A tryptophan on one of the target's helices was the most distinctive residue of this site, which also included a β-strand open to backbone pairing and a phenylalanine on another helix. The target was an undecaprenyl-phosphate Ara4FN transferase from Bacteroidota, possibly just one domain of it, and the binder was a 75-residue minibinder.

Target sequence: MMQISVIIPLLNERESLNELHRWIAEVMRKNAFSYEIIFIDDGSTDGSWNEIKRIAAEDNQVKGIRFLKNYGKSQALNIGFKKSKR

Starting binder: QKSKYYKPSHEAKKFIDKNGNIFLIFELRRGNKILYLIIDLKNGIADVTSDPDAAKRFKDVSDTDYFPSFKKLLQ

Here is the predicted structure of the unmutated complex.
Amino acid sequence: MMQISVIIPLLNERESLNELHRWIAEVMRKNAFSYEIIFIDDGSTDGSWNEIKRIAAEDNQVKGIRFLKNYGKSQALNIGFKKSKR
Amino acid sequence: QKSKYYKPSHEAKKFIDKNGNIFLIFELRRGNKILYLIIDLKNGIADVTSDPDAAKRFKDVSDTDYFPSFKKLLQ
Repeated sequence: MMQISVIIPLLNERESLNELHRWIAEVMRKNAFSYEIIFIDDGSTDGSWNEIKRIAAEDNQVKGIRFLKNYGKSQALNIGFKKSKR
Repeated sequence: QKSKYYKPSHEAKKFIDKNGNIFLIFELRRGNKILYLIIDLKNGIADVTSDPDAAKRFKDVSDTDYFPSFKKLLQ
């Protein structure tokens, strides 16, 4: 079974997170991937972090990392890659 | 003509980038937008983007021969 780490930096995506999580999980399950999802909240102000926490509580394959302020997509990707199991 | 942009979320295209990395790309149509889940099979890393230019860059180094379908590759 192949292990896939999905790394998703985001800023102010509260309304999209639930559907995005469900879609990715469905793709992974249908293709028999073992997976993790790492959401990286790059300083959101719209409740995205609360939604990430809710998703992680419901799905133990989801992790969240929150920055206290915006550092930019490149920095968020670097940290997400370091935190992945790859 | 509408059907050429409609694809099931679990059906993938396979591409090889200029460094030889093999990618699977899934599309999800949501209203008039398309999300791309891009899986790097060599490194076991994936990301999600709405940027069609990211998906187009993979096509610039596409495999000239068909890979087996995504379903066959995973069997």

Nothing was measured in a lab: the structures were predicted, and each effect was judged from a computed score for the interface.

At the start, binder L28, L35 and L37, on strands 2 and 3, surrounded that tryptophan, target W23, while binder R30 formed a salt bridge with target E19. On binder strand 4, G44 and A46 made backbone hydrogen bonds to the target strand. Each variant below was made from the incumbent, the best design up to that point, and compared with it.

## Variant 1: L28S and A46F

Together, L28S and A46F were far inferior by the score. L28 had rested against target W23, while A46 had paired with target S5 and I7 and touched V6. Serine offers little hydrophobic surface and phenylalanine needs more room, but the model could not place this binder reliably, so neither substitution could be singled out.

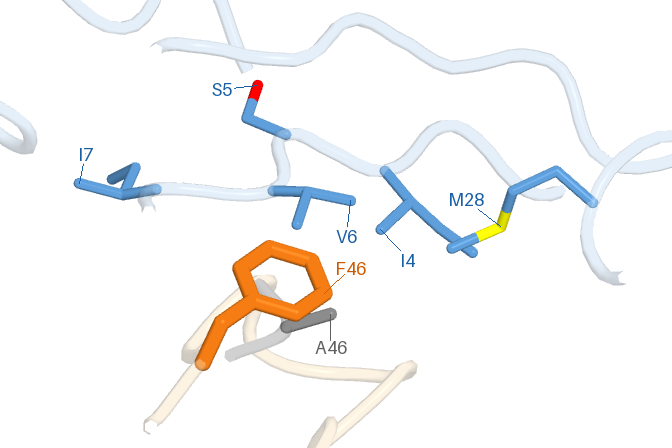
A46F near target I4, S5, V6, I7 and M28, with the old side chain gray, the new one orange and target residues blue. Only one of the repeated predictions is pictured each time, with dashes for its possible hydrogen bonds; some don't hold up in repeat predictions, and the text doesn't count them.

## Variant 2: R30K and L37V

Predicted affinity fell sharply with R30K and L37V. R30 had supplied the salt bridge to target E19, and L37 had covered target W23 and V27. No dependable complex emerged. Lysine keeps the charge, so valine's shorter reach was a plausible, though unisolated, cause.

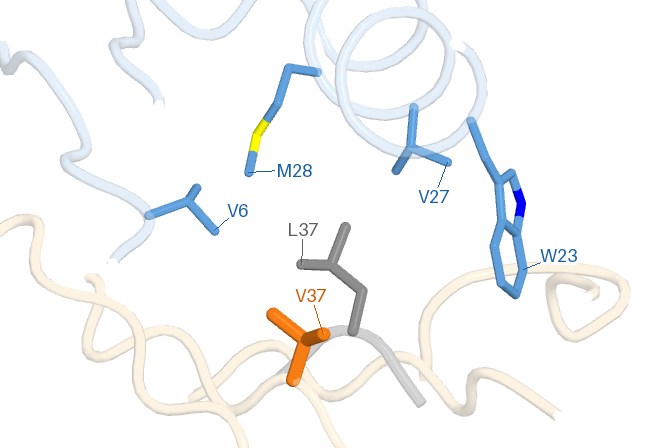
L37V with target V6, W23, V27 and M28.

## Variant 3: Y36F and I39V

Y36F with I39V left the score essentially unchanged. Either ring at position 36 only grazed target W23. Further along strand 3, V39 kept target I4 but gave up F33, and binder V48 lost target I24. Apparently this much trimming was tolerable.

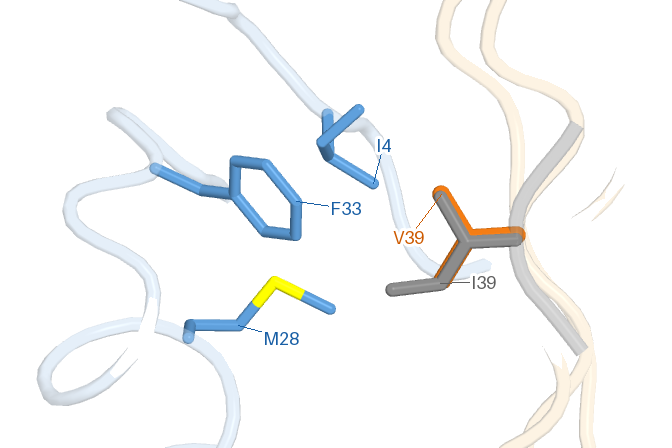
I39V beside target I4, M28 and F33.

## Variant 4: R30K, G44K and I45R

The variant carrying R30K, G44K and I45R was predicted to bind more weakly. K30 preserved the salt bridge to target E19, and K44 kept its backbone bond while reaching target M2 and R86. R45 held target F81 but not I7, and binder V48 lost target I24. With gains and losses mixed, the contacts offered no clear explanation.

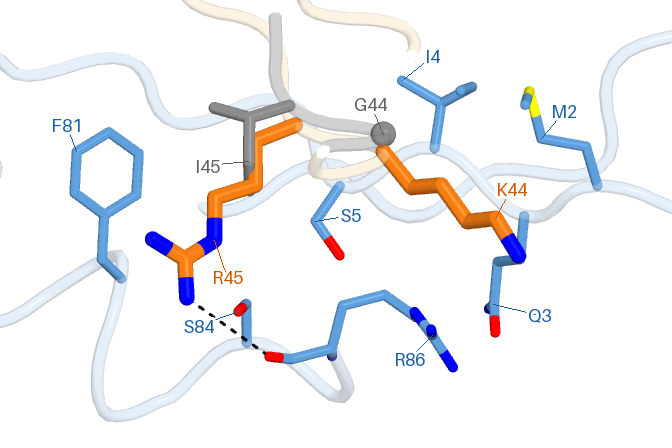
G44K and I45R among target M2, Q3, I4, S5, F81, S84 and R86.

## Variant 5: Y36I and L37Y

Y36I and L37Y brought a large decrease in predicted affinity. Y36 had been marginal to the interface, whereas L37 had sat directly on target W23 and V27. A bulky, polar-tipped tyrosine may have fitted poorly against that helix, but there was no trustworthy pose to check this against.

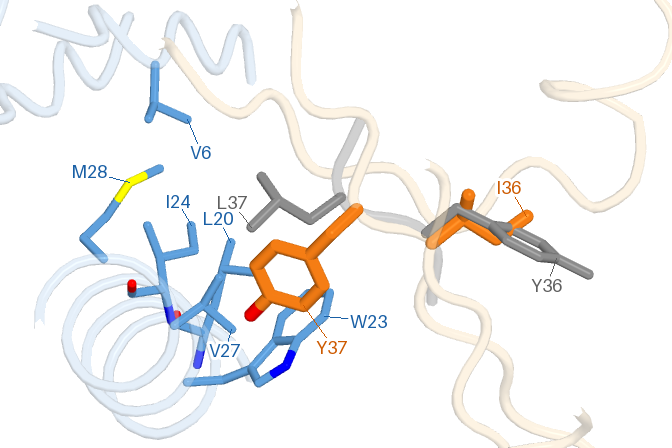
L37Y and Y36I laid onto the earlier design's pose, with target V6, L20, W23, I24, V27 and M28.

## Variant 6: I39F and I45P

Combining I39F with I45P gave a design far inferior by the score. I39 had contacted target I4 and F33, and I45 target I7 and F81; the new complex was too uncertain to read. Proline lacks a backbone NH and could have distorted the pairing strand, although crowding by F39 was also possible.

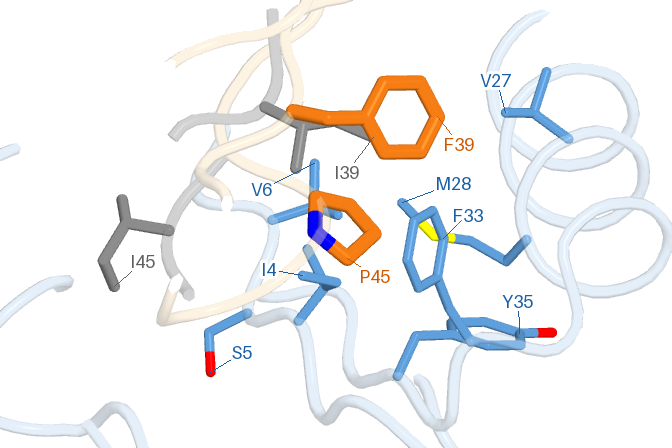
I45P and I39F overlaid on the earlier design's pose, with target I4, S5, V6, V27, M28, F33 and Y35.

## Variant 7: I45S

On its own, I45S decreased predicted affinity. Isoleucine had lain against target I7 and F81, while serine merely brushed target I4 and S5. Binder V48 also traded target L20 and I24 for I8. Serine was probably too short to cover the hydrophobic surface around target F81.

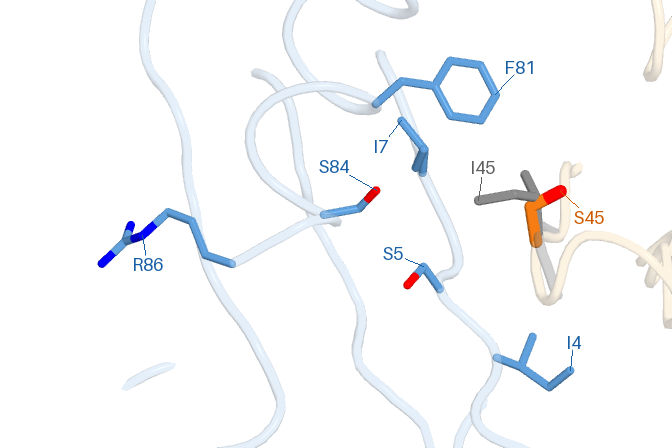
I45S with target I4, S5, I7, F81, S84 and R86.

## Variant 8: L24F

The single substitution L24F was inferior by the score. On strand 2, L24 had just grazed target F33, and the larger ring found no lasting partner. Contacts moved elsewhere, with binder V48 leaving target L20 and gaining I8, so the cost may have come indirectly through altered packing.

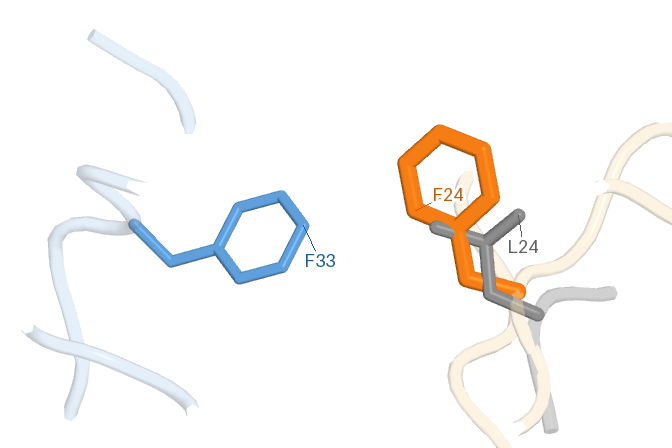
L24F near target F33.

## Variant 9: L24A, I45L and A46L

Much weaker binding was predicted for L24A, I45L and A46L together. L24 had been peripheral, but I45 and A46 had lain along the target strand, with A46 facing target V6. Changing both neighbours might have upset the pairing, though the lack of a reliable pose left the cause open. The starting design remained the incumbent.

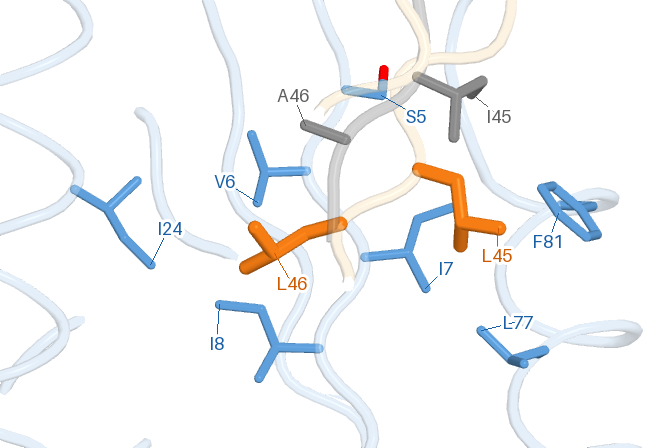
A46L and I45L with target S5, V6, I7, I8, I24, L77 and F81.

## Variant 10: L28R and I45R

Predicted affinity increased with L28R and I45R, and both were carried forward. R28 still leaned on target W23, as arginine's long chain and flat charged group can against an aromatic ring. R45 lost target I7 but kept F81, and now lay against target R86 and hydrogen-bonded to its backbone. I45R had also appeared in the inferior variant 4, so its companions evidently mattered, and the credit belonged to the pair.

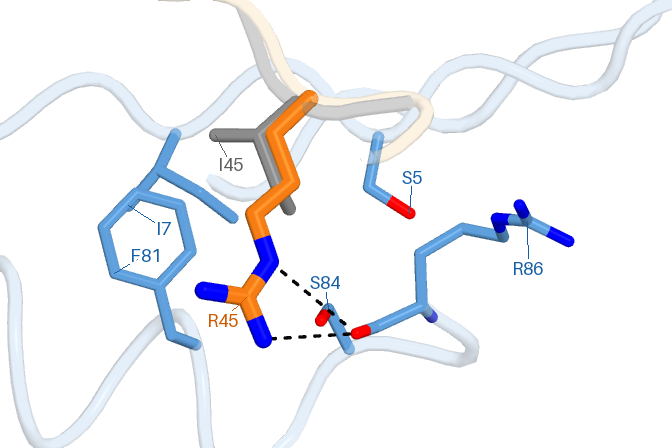
I45R beside target S5, I7, F81, S84 and R86.

## Variant 11: A46F

A46F alone scored about level with the new incumbent and was not kept. The ring reached target V6, I8 and L20, but the backbone bonds to target S5 and I7 disappeared as the binder shifted. Added burial may have offset the lost pairing. This cast suspicion on L28S in variant 1, although the background differed.

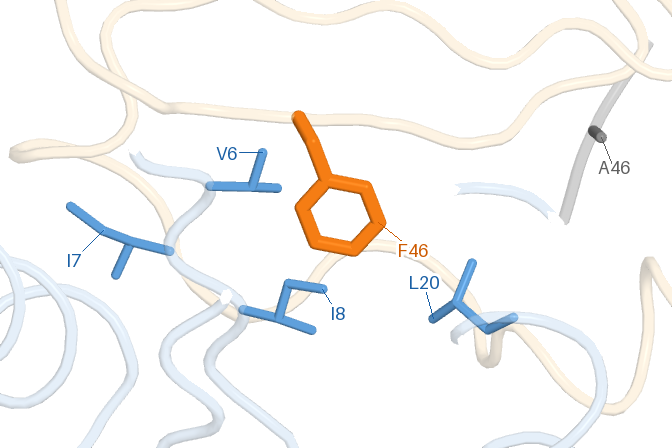
A46F with target V6, I7, I8 and L20, the old binder laid onto the new pose.

## Variant 12: R45L

R45L made no appreciable difference to predicted affinity, so arginine stayed. Leucine still touched target F81 and R86, without the hydrogen bond. This suggested that covering the surface mattered more at position 45 than the charge or that bond.

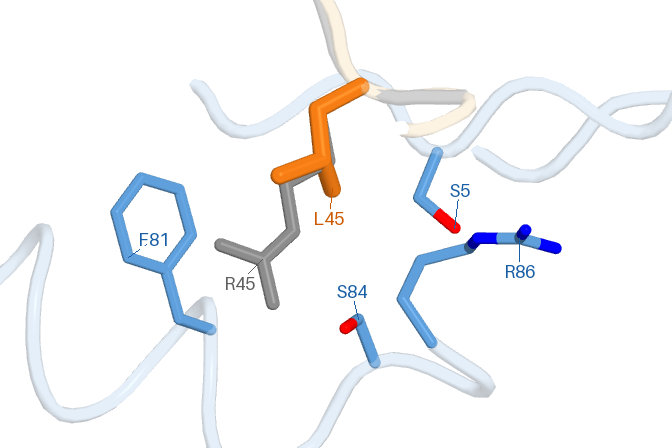
R45L near target S5, F81, S84 and R86.

## Variant 13: D47I

D47I was superior by the score and joined the incumbent. The aspartate on strand 4 had hardly reached target I7, whereas isoleucine settled against target F81, and binder L74 picked up target L77. A strand-friendly hydrophobic residue probably suited this nonpolar patch better than a carboxylate, which is costly to remove from water.

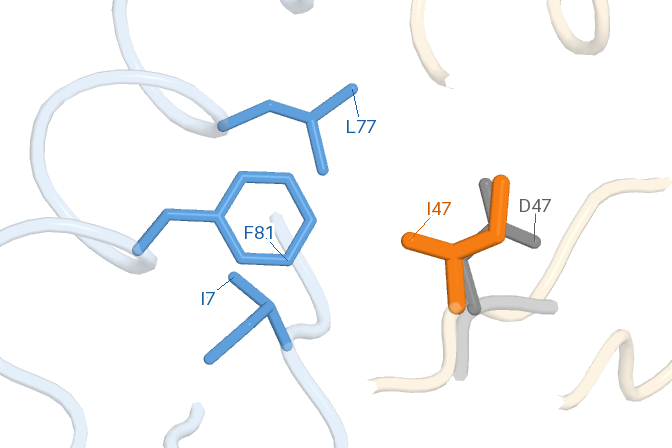
D47I with target I7, L77 and F81.

## Variant 14: A54L

With A54L, predicted affinity held steady, and the incumbent stood. Neither residue at this position on binder helix 1 made persistent contact with the target, so the extra hydrophobic surface presumably had nothing there to cover.

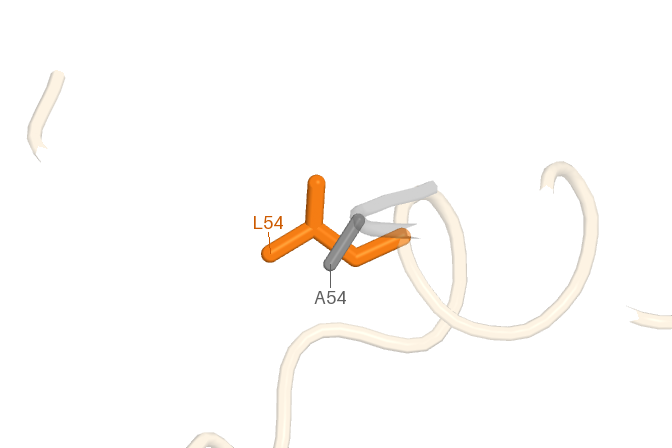
A54L, with no target residue close enough to be drawn.

## Variant 15: K7N, L37V and F67E

K7N, L37V and F67E together were predicted to bind more weakly. Loop position 7 stayed clear of the interface. V37 retained target W23 but lost V27, E67 on helix 2 gave up the phenylalanine's contact with target F81, and the binder shifted. Either hydrophobic loss could have been responsible; L37V had now featured in two inferior variants, never alone.

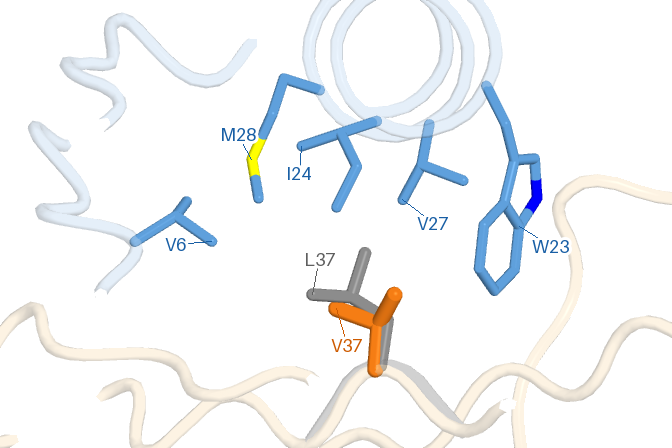
L37V among target V6, W23, I24, V27 and M28.

## Variant 16: R28Y and G44A

R28Y plus G44A roughly tied with the incumbent, and neither was adopted. Y28 stayed on target W23 and hydrogen-bonded to E19, while A44 kept the backbone bond to target S5 and added M2. The pose moved, costing binder R30 and N43 their hydrogen bonds to target S16 and R86, respectively. Gains and losses may have cancelled.

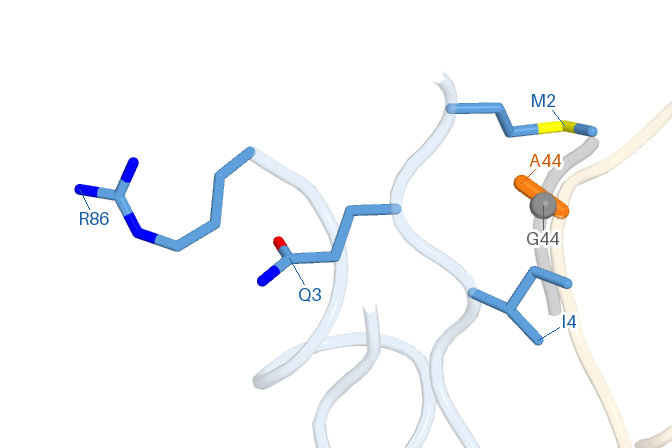
G44A beside target M2, Q3, I4 and R86.

## Variant 17: F26Y, L35W and K59L

The combination of F26Y, L35W and K59L was predicted to bind more tightly and became the incumbent. Y26 kept target V27, added W23 and hydrogen-bonded to N31, which phenylalanine had only touched. W35 extended beyond target W23 to E13 and L20. Position 59, on helix 1, had no stable target contact before or after.

Elsewhere, binder K33 gained a salt bridge with target E13, and binder R30 and V48 gained hydrogen bonds to the backbones of target E15 and I7, respectively. Fuller aromatic coverage around target W23 was a reasonable explanation, but no substitution was tested separately.

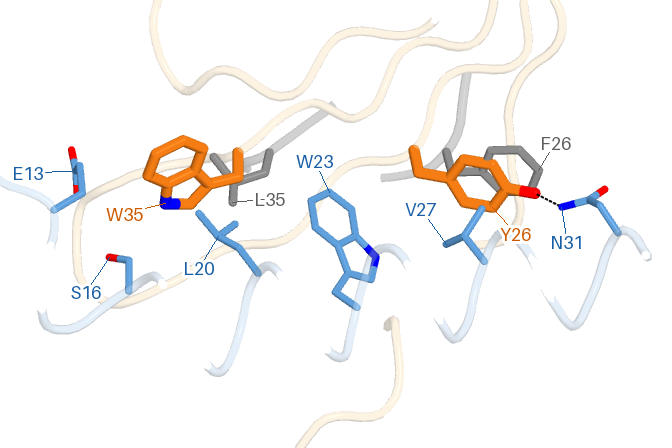
F26Y and L35W with target E13, S16, L20, W23, V27 and N31.

## Variant 18: K33Y, L37I and R45N

K33Y, L37I and R45N left the score about where it was and were not retained. Y33 lost the salt bridge to target E13, and N45 kept target F81 but not R86. I37 held target W23 and V27 and added I24. Either the lost polar contacts contributed little or the new packing compensated.

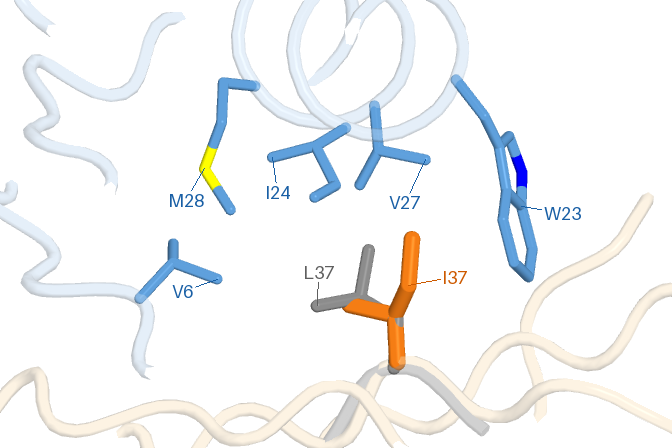
L37I near target V6, W23, I24, V27 and M28.

## The overall best and what the predictions favored

Variant 17 was the best design, far superior to the start by the score. It carried F26Y, L28R, L35W, I45R, D47I and K59L, and its interface was predicted with confidence.

Final binder: QKSKYYKPSHEAKKFIDKNGNIFLIYERRRGNKIWYLIIDLKNGRAIVTSDPDAAKRFLDVSDTDYFPSFKKLLQ

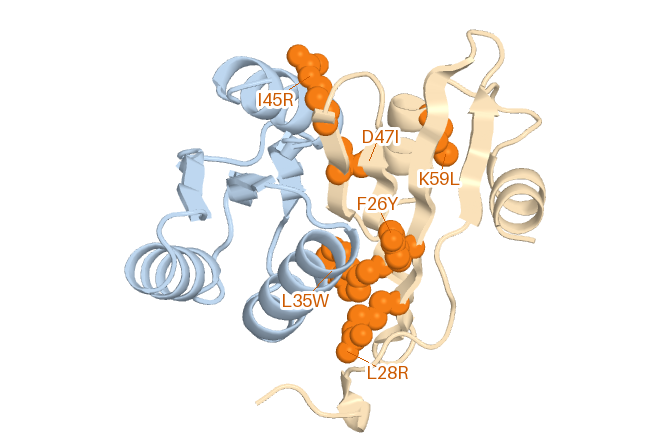
The whole final complex, with the target pale blue, the binder pale orange and side chains that differ from the start as orange spheres.

The predictions favored broad coverage of target W23: tyrosine at binder position 26, tryptophan at 35, arginine or tyrosine at 28, and leucine or isoleucine at 37, which also reached target V27. Around that patch, binder R28 and R30 paired with target E19, while the salt bridge from binder K33 seemed replaceable.

Along the target strand, they favored backbone pairing through binder positions 44, 46 and 48, with binder I39 and L41 covering target F33 nearby. Target F81 was best served by a hydrophobic residue at binder position 47, the only gain isolated to one substitution, and by a side chain at 45 long enough to reach it, as arginine, leucine and asparagine were.

They disfavored serine at binder position 45 and phenylalanine at 24, each tested alone. Serine at 28, valine or tyrosine at 37, proline at 45 and glutamate at 67 also looked worth avoiding, though only from combined substitutions. Extra bulk alone, at 46 or away from the interface at 54, brought no predicted benefit.